# Reading a nanobody interface, mutant by mutant

The binder covers a largely helical face of a bacterial plasmid stabilization protein, along with the edge of a neighbouring strand. Leucine, valine and phenylalanine side chains lie here among lysines and acidic residues. All structures and outcomes below are computed, and none comes from a binding experiment.

Target sequence: MTYQLQFTDIALANLKKYPVKDQSLILGKTEQLADQPLQKSNVKRLVDFDVSYRLRAGNYRIFFERDDTLKIIDIIDILPRDRAYQRNR

Starting nanobody (VHH): QVQLQESGGGLVQAGGSLRLSCAASGSISNIKMRGWYRQAPGKQRELLASIFTRNIILYADSVKDRFTISRDNAKNTVYLQINSLKPEDTAVYYCNSVTMDDDDDTYEYWGQGTQVTVSS

Predicted complex (target, then binder):
């Protein structure tokens, strides 16, 4: 049950700023999510936020939408933990 | 436990092209990222291109339209095609790889580097 994995331009721009080992961890975790899209490990559904889900990857938070009809994981943004929730509203 | 070997560097005239190769051996099943860097004398090492296991590819803005990363999984080899070369592309080019284990620890591995020299 593998979903298509896609990234917004903002997510890719932020990812490029991080050390390559962090990029590799982040992308490894998004691959695991796309392979098992209903997993609960490190995933939280967000309430009153502009993005529906967050995946934890070390010190990073990966914000994503999931479309179960089209089988897509859409990575909206990738932020360090200390900046991640400042974008609500 | 990953060994990387670059090849394909050399002397080329401005406007020319080279294809760099990086063969991986050893414990390669855990590789999540293969990448190319360069370092000119007196400058910091610069990430140029990365390719990840789902063919996600990232390029530095400075090289985006001239450089192309690709891979051949059967040969465990990644390539960097470098086109429209300029004297400022003169550098030692390094390949790198990052592994991720089951505990989410990551490890970097580097090749020895291959010299690219662009003459006017």
């Amino acid at each position: 049950m593998t979903y298509q994995l896609q990234f917004t331009d903002i997510a890719l721009a932020n990812l490029k700023k991080y050390p390559v080992k962090d990029q590799s961890l982040i992308l490894g975790k998004t691959e695991q999510l796309a392979d098992q899209p209903l997993q609960k490990s490190n995933v939280k559904r967000l309430v009153d936020f502009d993005v529906s889900y967050r995946l934890r990857a070390g010190n990073y938070r990966i914000f994503f939408e999931r479309d179960d009809t089209l089988k897509i994981i859409d990575i909206i943004d990738i932020l360090p933990r200390d900046r991640a929730y400042q974008r609500n509203r | 436990q990953v060994q990387l070997q670059e090849s394909g560097g050399g002397l080329v005239q401005a406007g020319g092209s080279l294809r760099l190769s990086c063969a991986a051996s050893g414990s390669i099943s855990n590789i999540k990222m293969r990448g190319w860097y360069r370092q000119a004398p007196g400058k910091q090492r610069e990430l140029l291109a990365s390719i990840f296991t789902r063919n996600i590819i990232l390029y530095a803005d400075s090289v985006k339209d001239r450089f192309t990363i690709s891979r051949d999984n059967a040969k465990n080899t990644v390539y960097l095609q470098i086109n429209s070369l300029k004297p400022e592309d003169t550098a030692v080019y390094y390949c790198n790889s990052v592994t991720m284990d089951d505990d989410d620890d990551t490890y970097e591995y580097w090749g020895q580097g291959t010299q690219v020299t662009v003459s006017s």

Numbering runs sequentially along each chain and follows no antibody scheme. Mutations are always in the binder, and each mutant is built on and compared with the running best, initially the starting design.

## 1. Phe52Ile and Asp104Asn

In CDR2, Phe52 rests on target Gln23, Ser24 and Leu27. In CDR3, Asp104 touches target Leu25 and forms a salt bridge with Lys29.

The pair brings a large predicted loss, with no reliable binding pose. Removing either the ring or the charge could be responsible.

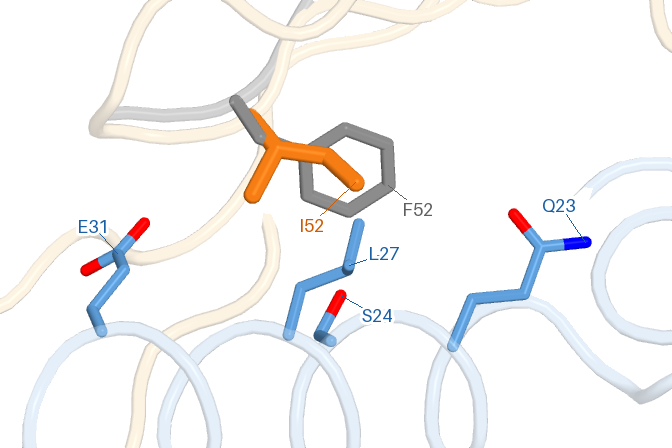
Phe52Ile overlaid on the earlier pose near target Gln23, Ser24 and Leu27, with the old side chain gray, the new one orange and target residues blue. The close-ups each come from a single predicted structure, whose polar contacts are dashed; the text counts only contacts that most of the models share.

## 2. Leu58Pro and Asp104Glu

Leu58 in CDR2 lies against target Leu15 and Lys16, while Asp104 pairs with target Lys29.

Predicted binding is greatly reduced, and the binder cannot be placed confidently. Proline may distort the backbone, or the longer acid may fit poorly.

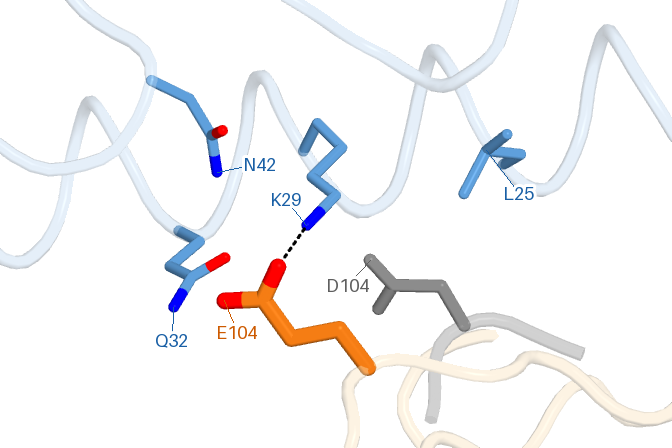
Asp104Glu beside target Leu25 and Lys29.

## 3. Leu58Tyr and Thr106Ile

Leu58 contacts target Leu15 and Lys16. Thr106 in CDR3 touches target Lys21 and Leu25, and hydrogen-bonds to Lys21 through its backbone.

This mutant is far inferior by the score. With no dependable pose, neither mutation can be singled out.

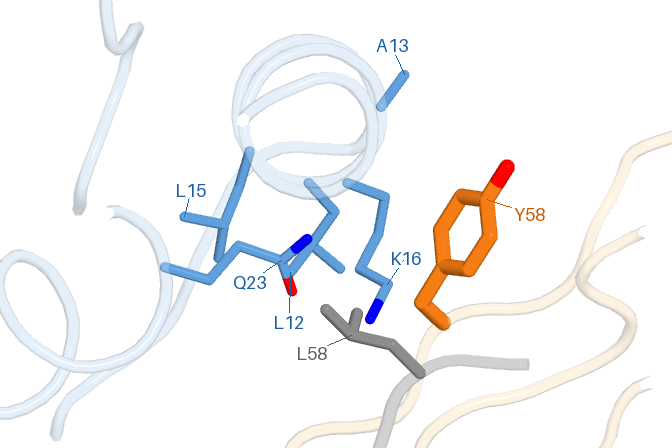
Leu58Tyr near target Leu15, Lys16 and Gln23.

## 4. Met33Gln and Thr106Asp

Met33 in CDR1 leans on target Val20, and Thr106 sits against target Lys21 and Leu25.

A predicted loss follows, and the pose is uncertain. Both mutations add polarity beside nonpolar side chains, which may be unfavourable.

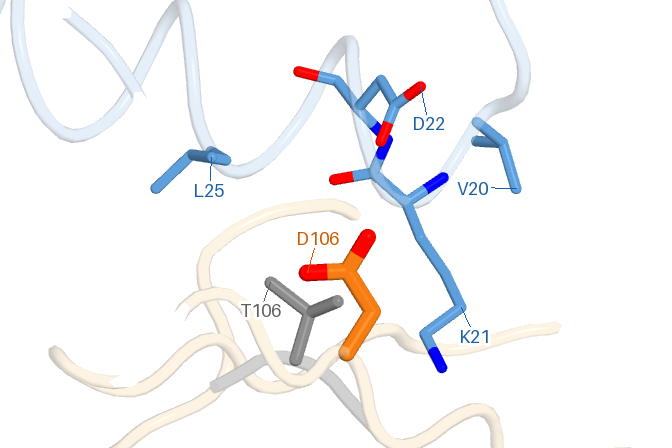
Thr106Asp overlaid on the earlier pose near target Lys21, Asp22 and Leu25.

## 5. Thr106Glu

Only Thr106, the neighbour of target Lys21 and Leu25, changes here.

The predicted loss is large, and no convincing pose emerges. A nearby lysine does not guarantee a useful salt bridge, and compact, neutral threonine may simply fit better.

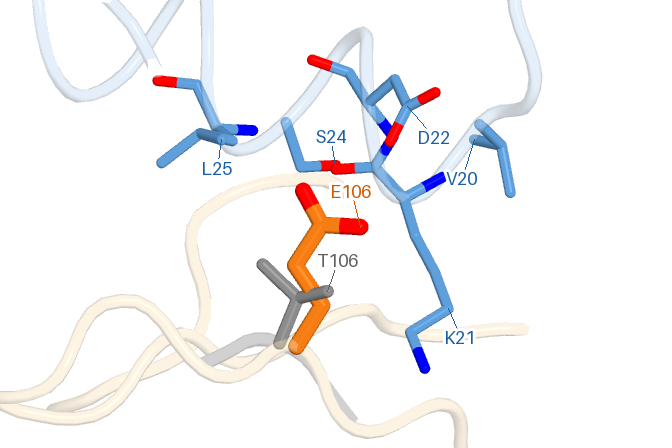
Thr106Glu overlaid on the earlier pose near target Lys21, Asp22 and Leu25.

## 6. Leu58Phe

The leucine resting on target Leu15 and Lys16 becomes aromatic.

Predicted binding is greatly improved, making this the running best. Phe58 keeps both partners and also reaches target Gln23, so the broad ring probably covers this patch more fully. Elsewhere, binder Met100 gains contact with target Lys29, while binder Arg54 loses its hydrogen bond to the target Tyr3 backbone and its packing against Glu31.

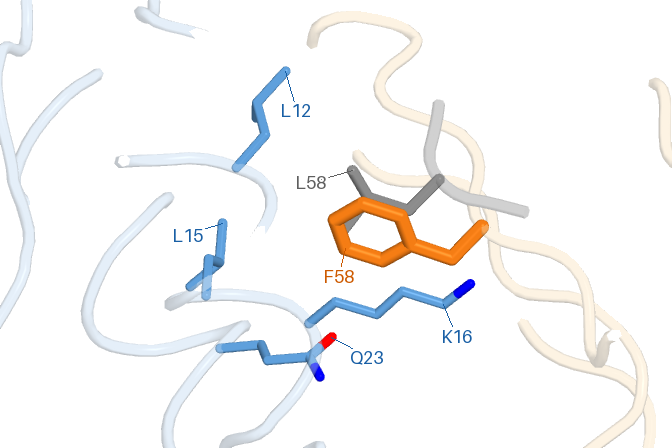
Leu58Phe among target Leu12, Leu15, Lys16 and Gln23.

## 7. Thr53Asp and Thr106Trp

In the running best, Thr53 of CDR2 only grazes target Glu31. Thr106 has its backbone bond to target Lys21 and also touches Leu25.

Together they give a large predicted loss. Asp53 lies against Glu31, pairing like charges, and Trp106 retains only packing on Lys21. Binder Lys32 also loses its salt bridge to Glu31, and binder Val98 leaves target Lys21 and Ser24. Repulsion and bulk are both plausible causes.

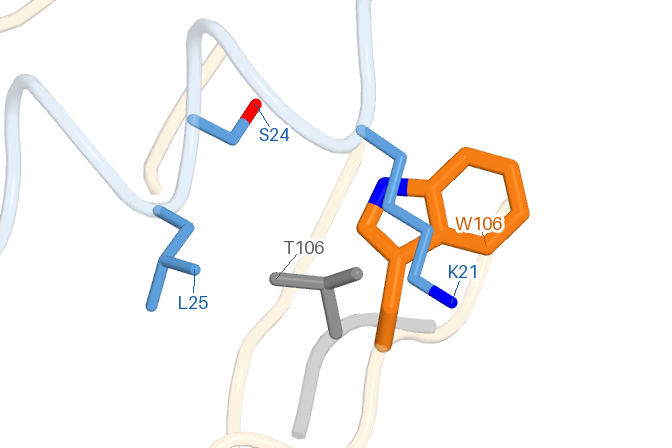
Thr106Trp near target Lys21, Ser24 and Leu25.

## 8. Phe52Met

A flexible chain replaces the ring covering target Gln23, Ser24 and Leu27.

The mutant is inferior by the score. Met52 keeps Leu27 but turns toward target Leu12 and Lys16. Despite some new contacts elsewhere, binder Phe58 loses Leu15 and Gln23, and binder Ile56 loses Leu27. The ring at position 52 may help hold its neighbours in place.

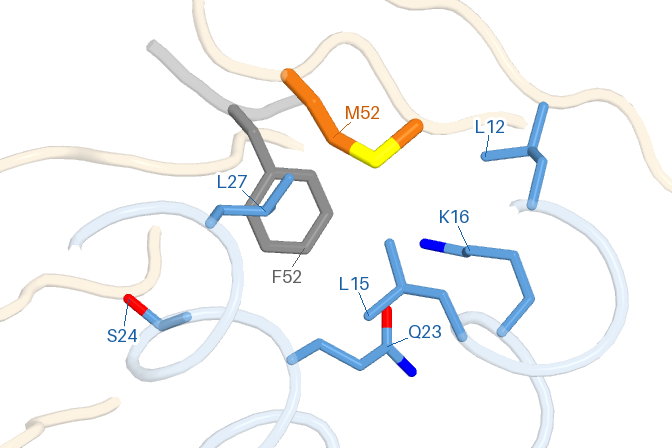
Phe52Met amid target Leu12, Lys16, Gln23, Ser24 and Leu27.

## 9. Val98Lys and Asp104Ser

Val98 in CDR3 touches target Lys21 and Ser24, and Asp104 bridges to target Lys29.

Predicted binding is sharply reduced, leaving no trustworthy pose. Placing a positive charge near one lysine and removing an acid from beside another could both contribute.

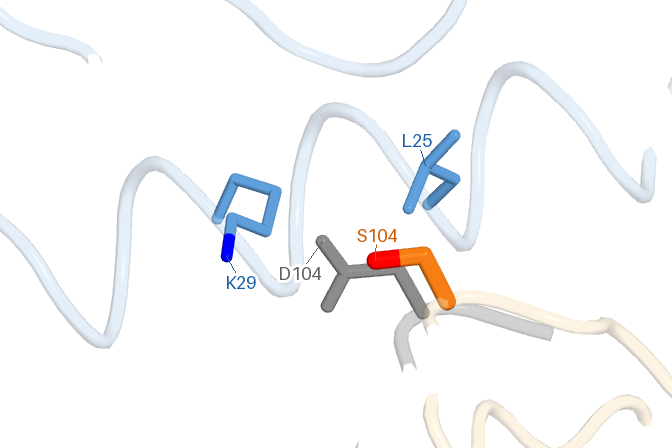
Asp104Ser overlaid on the earlier pose beside target Leu25 and Lys29.

## 10. Met100Leu

Met100 in CDR3 stretches across target Leu25, Gly28 and Lys29.

Predicted binding is essentially unchanged, and methionine stays. Leu100 covers Leu25 and Gly28 but misses Lys29, suggesting that this last contact matters little.

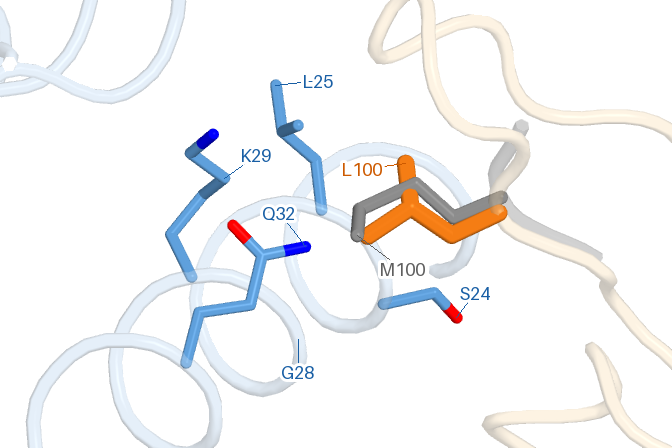
Met100Leu near target Leu25, Gly28 and Lys29.

## 11. Met33Thr

The methionine touching target Val20 becomes shorter and more polar.

The result is a large predicted loss. Thr33 trades Val20 for a hydrogen bond to target Ser24, while binder Phe52 loses Ser24 and binder Ile56 loses Leu27. The new bond apparently cannot repay the lost packing.

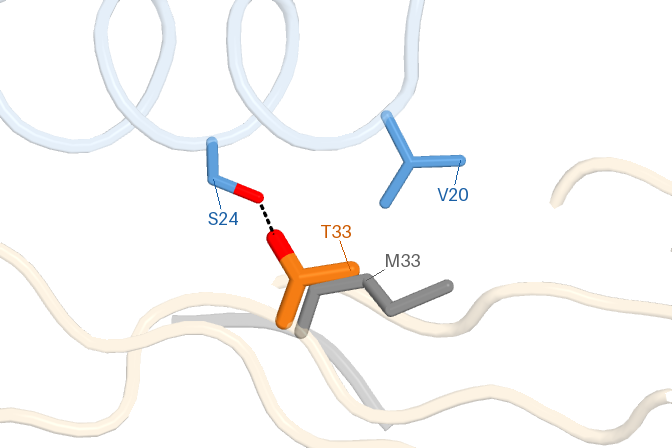
Met33Thr beside target Val20 and Ser24.

## 12. Val98Arg

Val98, next to target Lys21 and Ser24, becomes long and positively charged.

By the score, this mutant is far inferior. Arg98 keeps both partners and adds target Val20, but binder Thr106 and Glu108 lose their hold on Lys21. Its bulk or charge probably disturbs that lysine.

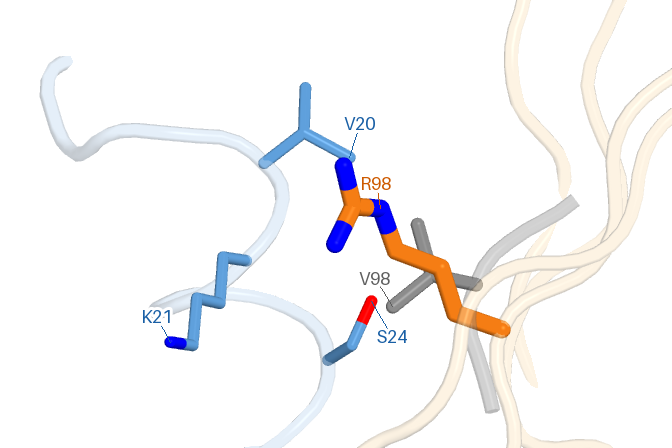
Val98Arg near target Val20, Lys21 and Ser24.

## 13. Lys32Ser and Phe58Arg

Lys32 in CDR1 touches target Gly28 and forms a salt bridge with Glu31. Phe58 covers target Leu15, Lys16 and Gln23.

Predicted binding is much reduced, and the pose is unresolved. The mutant gives up both a charge pair and an aromatic ring, so the cost cannot be apportioned.

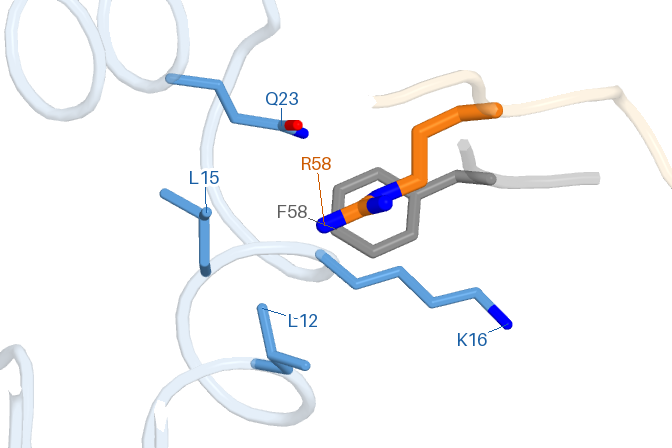
Phe58Arg near target Leu15, Lys16 and Gln23.

## 14. Phe58Ile

A branched aliphatic side chain replaces the ring on target Leu15, Lys16 and Gln23.

A large predicted loss results, although binder Arg54 regains its bond to the target Tyr3 backbone. Ile58 touches target Leu12 and Lys16 but misses Leu15 and Gln23. In this background, the ring's coverage seems to matter.

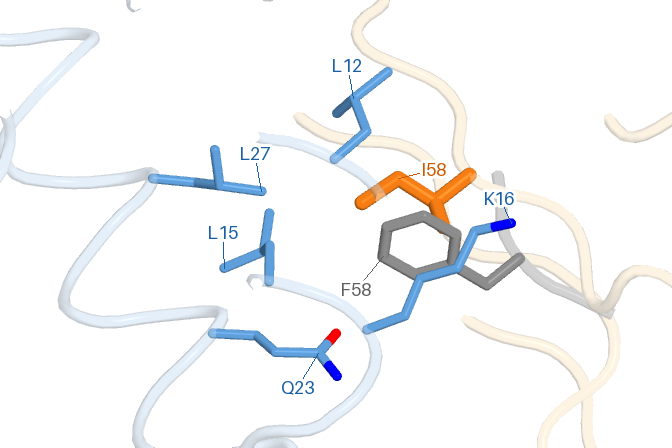
Phe58Ile among target Leu12, Leu15, Lys16 and Gln23.

## 15. Arg54Val and Asp105Asn

Arg54 in CDR2 forms a salt bridge with target Asp35. Asp105 in CDR3 makes no lasting target contact.

The predicted gain is large, and both mutations join Phe58 in the running best. Val54 nestles against target Leu5, Phe7, Leu27 and Glu31, while Asn105 still has no steady partner and binder Val98 loses target Lys21. Filling a mostly hydrophobic patch is a plausible explanation, but neither mutation is tested alone, and removing the charge at 105 may also count.

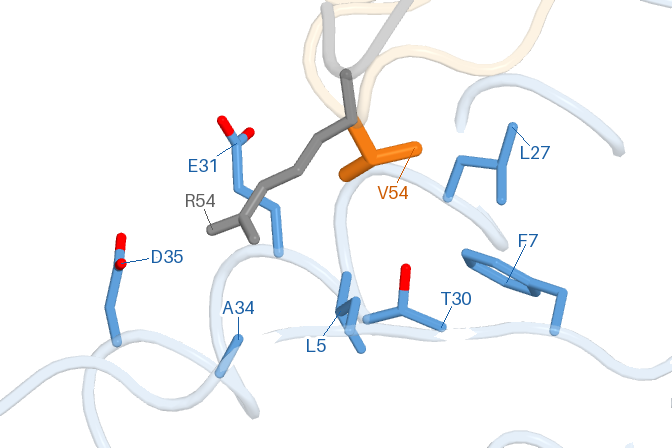
Arg54Val near target Leu5, Phe7, Leu27, Glu31 and Asp35.

## 16. Phe58Ile and Tyr107Ser

Phe58 still covers target Leu15, Lys16 and Gln23, whereas Tyr107 in CDR3 just brushes target Lys21.

Predicted binding is about the same, so neither mutation is kept. Ile58 touches only Lys16, Ser107 has no stable contact, and binder Tyr59 loses its backbone bond to Lys16. The contacts do not explain the contrast with mutant 14. Ser107 or the changed background may compensate.

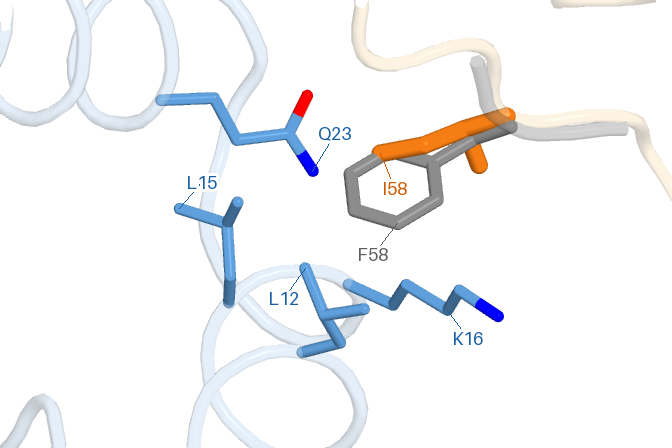
Phe58Ile beside target Leu15, Lys16 and Gln23.

## 17. Phe52Trp and Tyr59Asn

Phe52 lies on target Gln23, Ser24 and Leu27, and the backbone of Tyr59 hydrogen-bonds to target Lys16.

This combination is far inferior by the score. Both new residues preserve those contacts, yet binder Lys32, Phe58 and Met100 lose target Gly28, Gln23 and Lys29, respectively. The larger ring may shift the binder, though Asn59 could also be responsible.

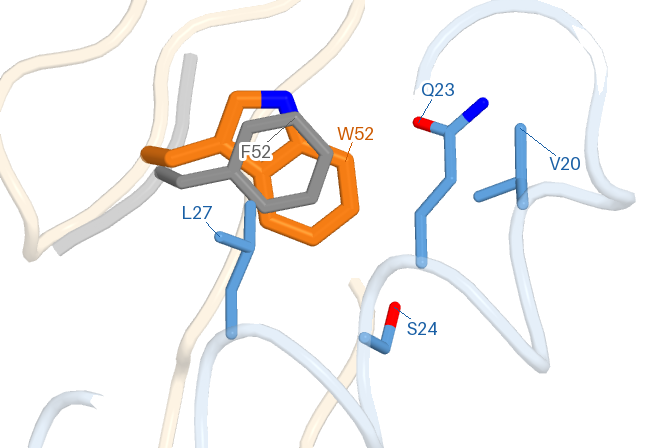
Phe52Trp near target Gln23, Ser24 and Leu27.

## 18. Thr53Leu

Thr53 hydrogen-bonds to target Glu31 in the running best.

Predicted binding is strongly reduced. Leu53 touches Glu31 but has no hydroxyl to offer, and probably crowds the carboxylate with a nonpolar group.

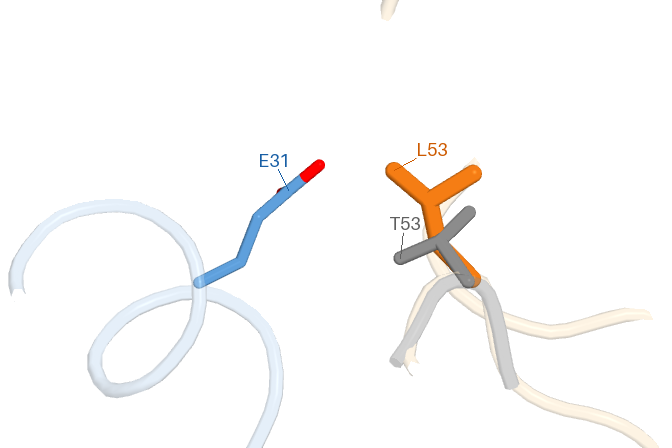
Thr53Leu beside target Glu31.

## The resulting design

The overall best is mutant 15, carrying Arg54Val, Leu58Phe and Asp105Asn. It shows a large predicted gain over the start and has a confidently modelled interface.

Final sequence: QVQLQESGGGLVQAGGSLRLSCAASGSISNIKMRGWYRQAPGKQRELLASIFTVNIIFYADSVKDRFTISRDNAKNTVYLQINSLKPEDTAVYYCNSVTMDDDDNTYEYWGQGTQVTVSS

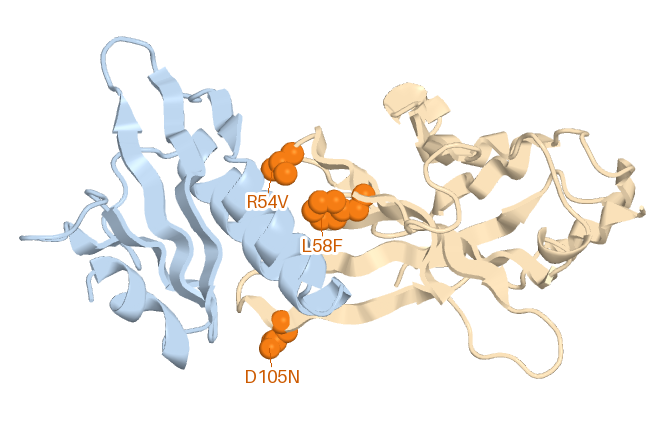
The final complex, with the target pale blue, the binder pale orange and side chains that differ from the start shown as orange spheres.

## What this target wants

The predictions favor a hydrophobic CDR2 surface. Binder Phe52 covers target Gln23, Ser24 and Leu27, while Val54 and Ile56 meet target Phe7 and Leu27. Phenylalanine is the best-supported choice at binder position 58, over target Leu15, Lys16 and Gln23, although isoleucine is tolerated in one combination. Binder Met33 supplies nonpolar contact with target Val20, and either methionine or leucine at 100 covers target Leu25 and Gly28.

Around this core, the favored design pairs target Glu31 with binder Lys32 and the hydroxyl of Thr53, and target Lys29 with binder Asp104. Positions 32 and 104 change only in double mutants, so their individual importance is uncertain. Near target Lys21, the predictions prefer compact, neutral side chains such as binder Val98 and Thr106.

They argue against long positive side chains at binder position 98, glutamate at 106, leucine at 53, threonine at 33 and methionine at 52. A new contact is unlikely to help when it costs neighbouring residues theirs.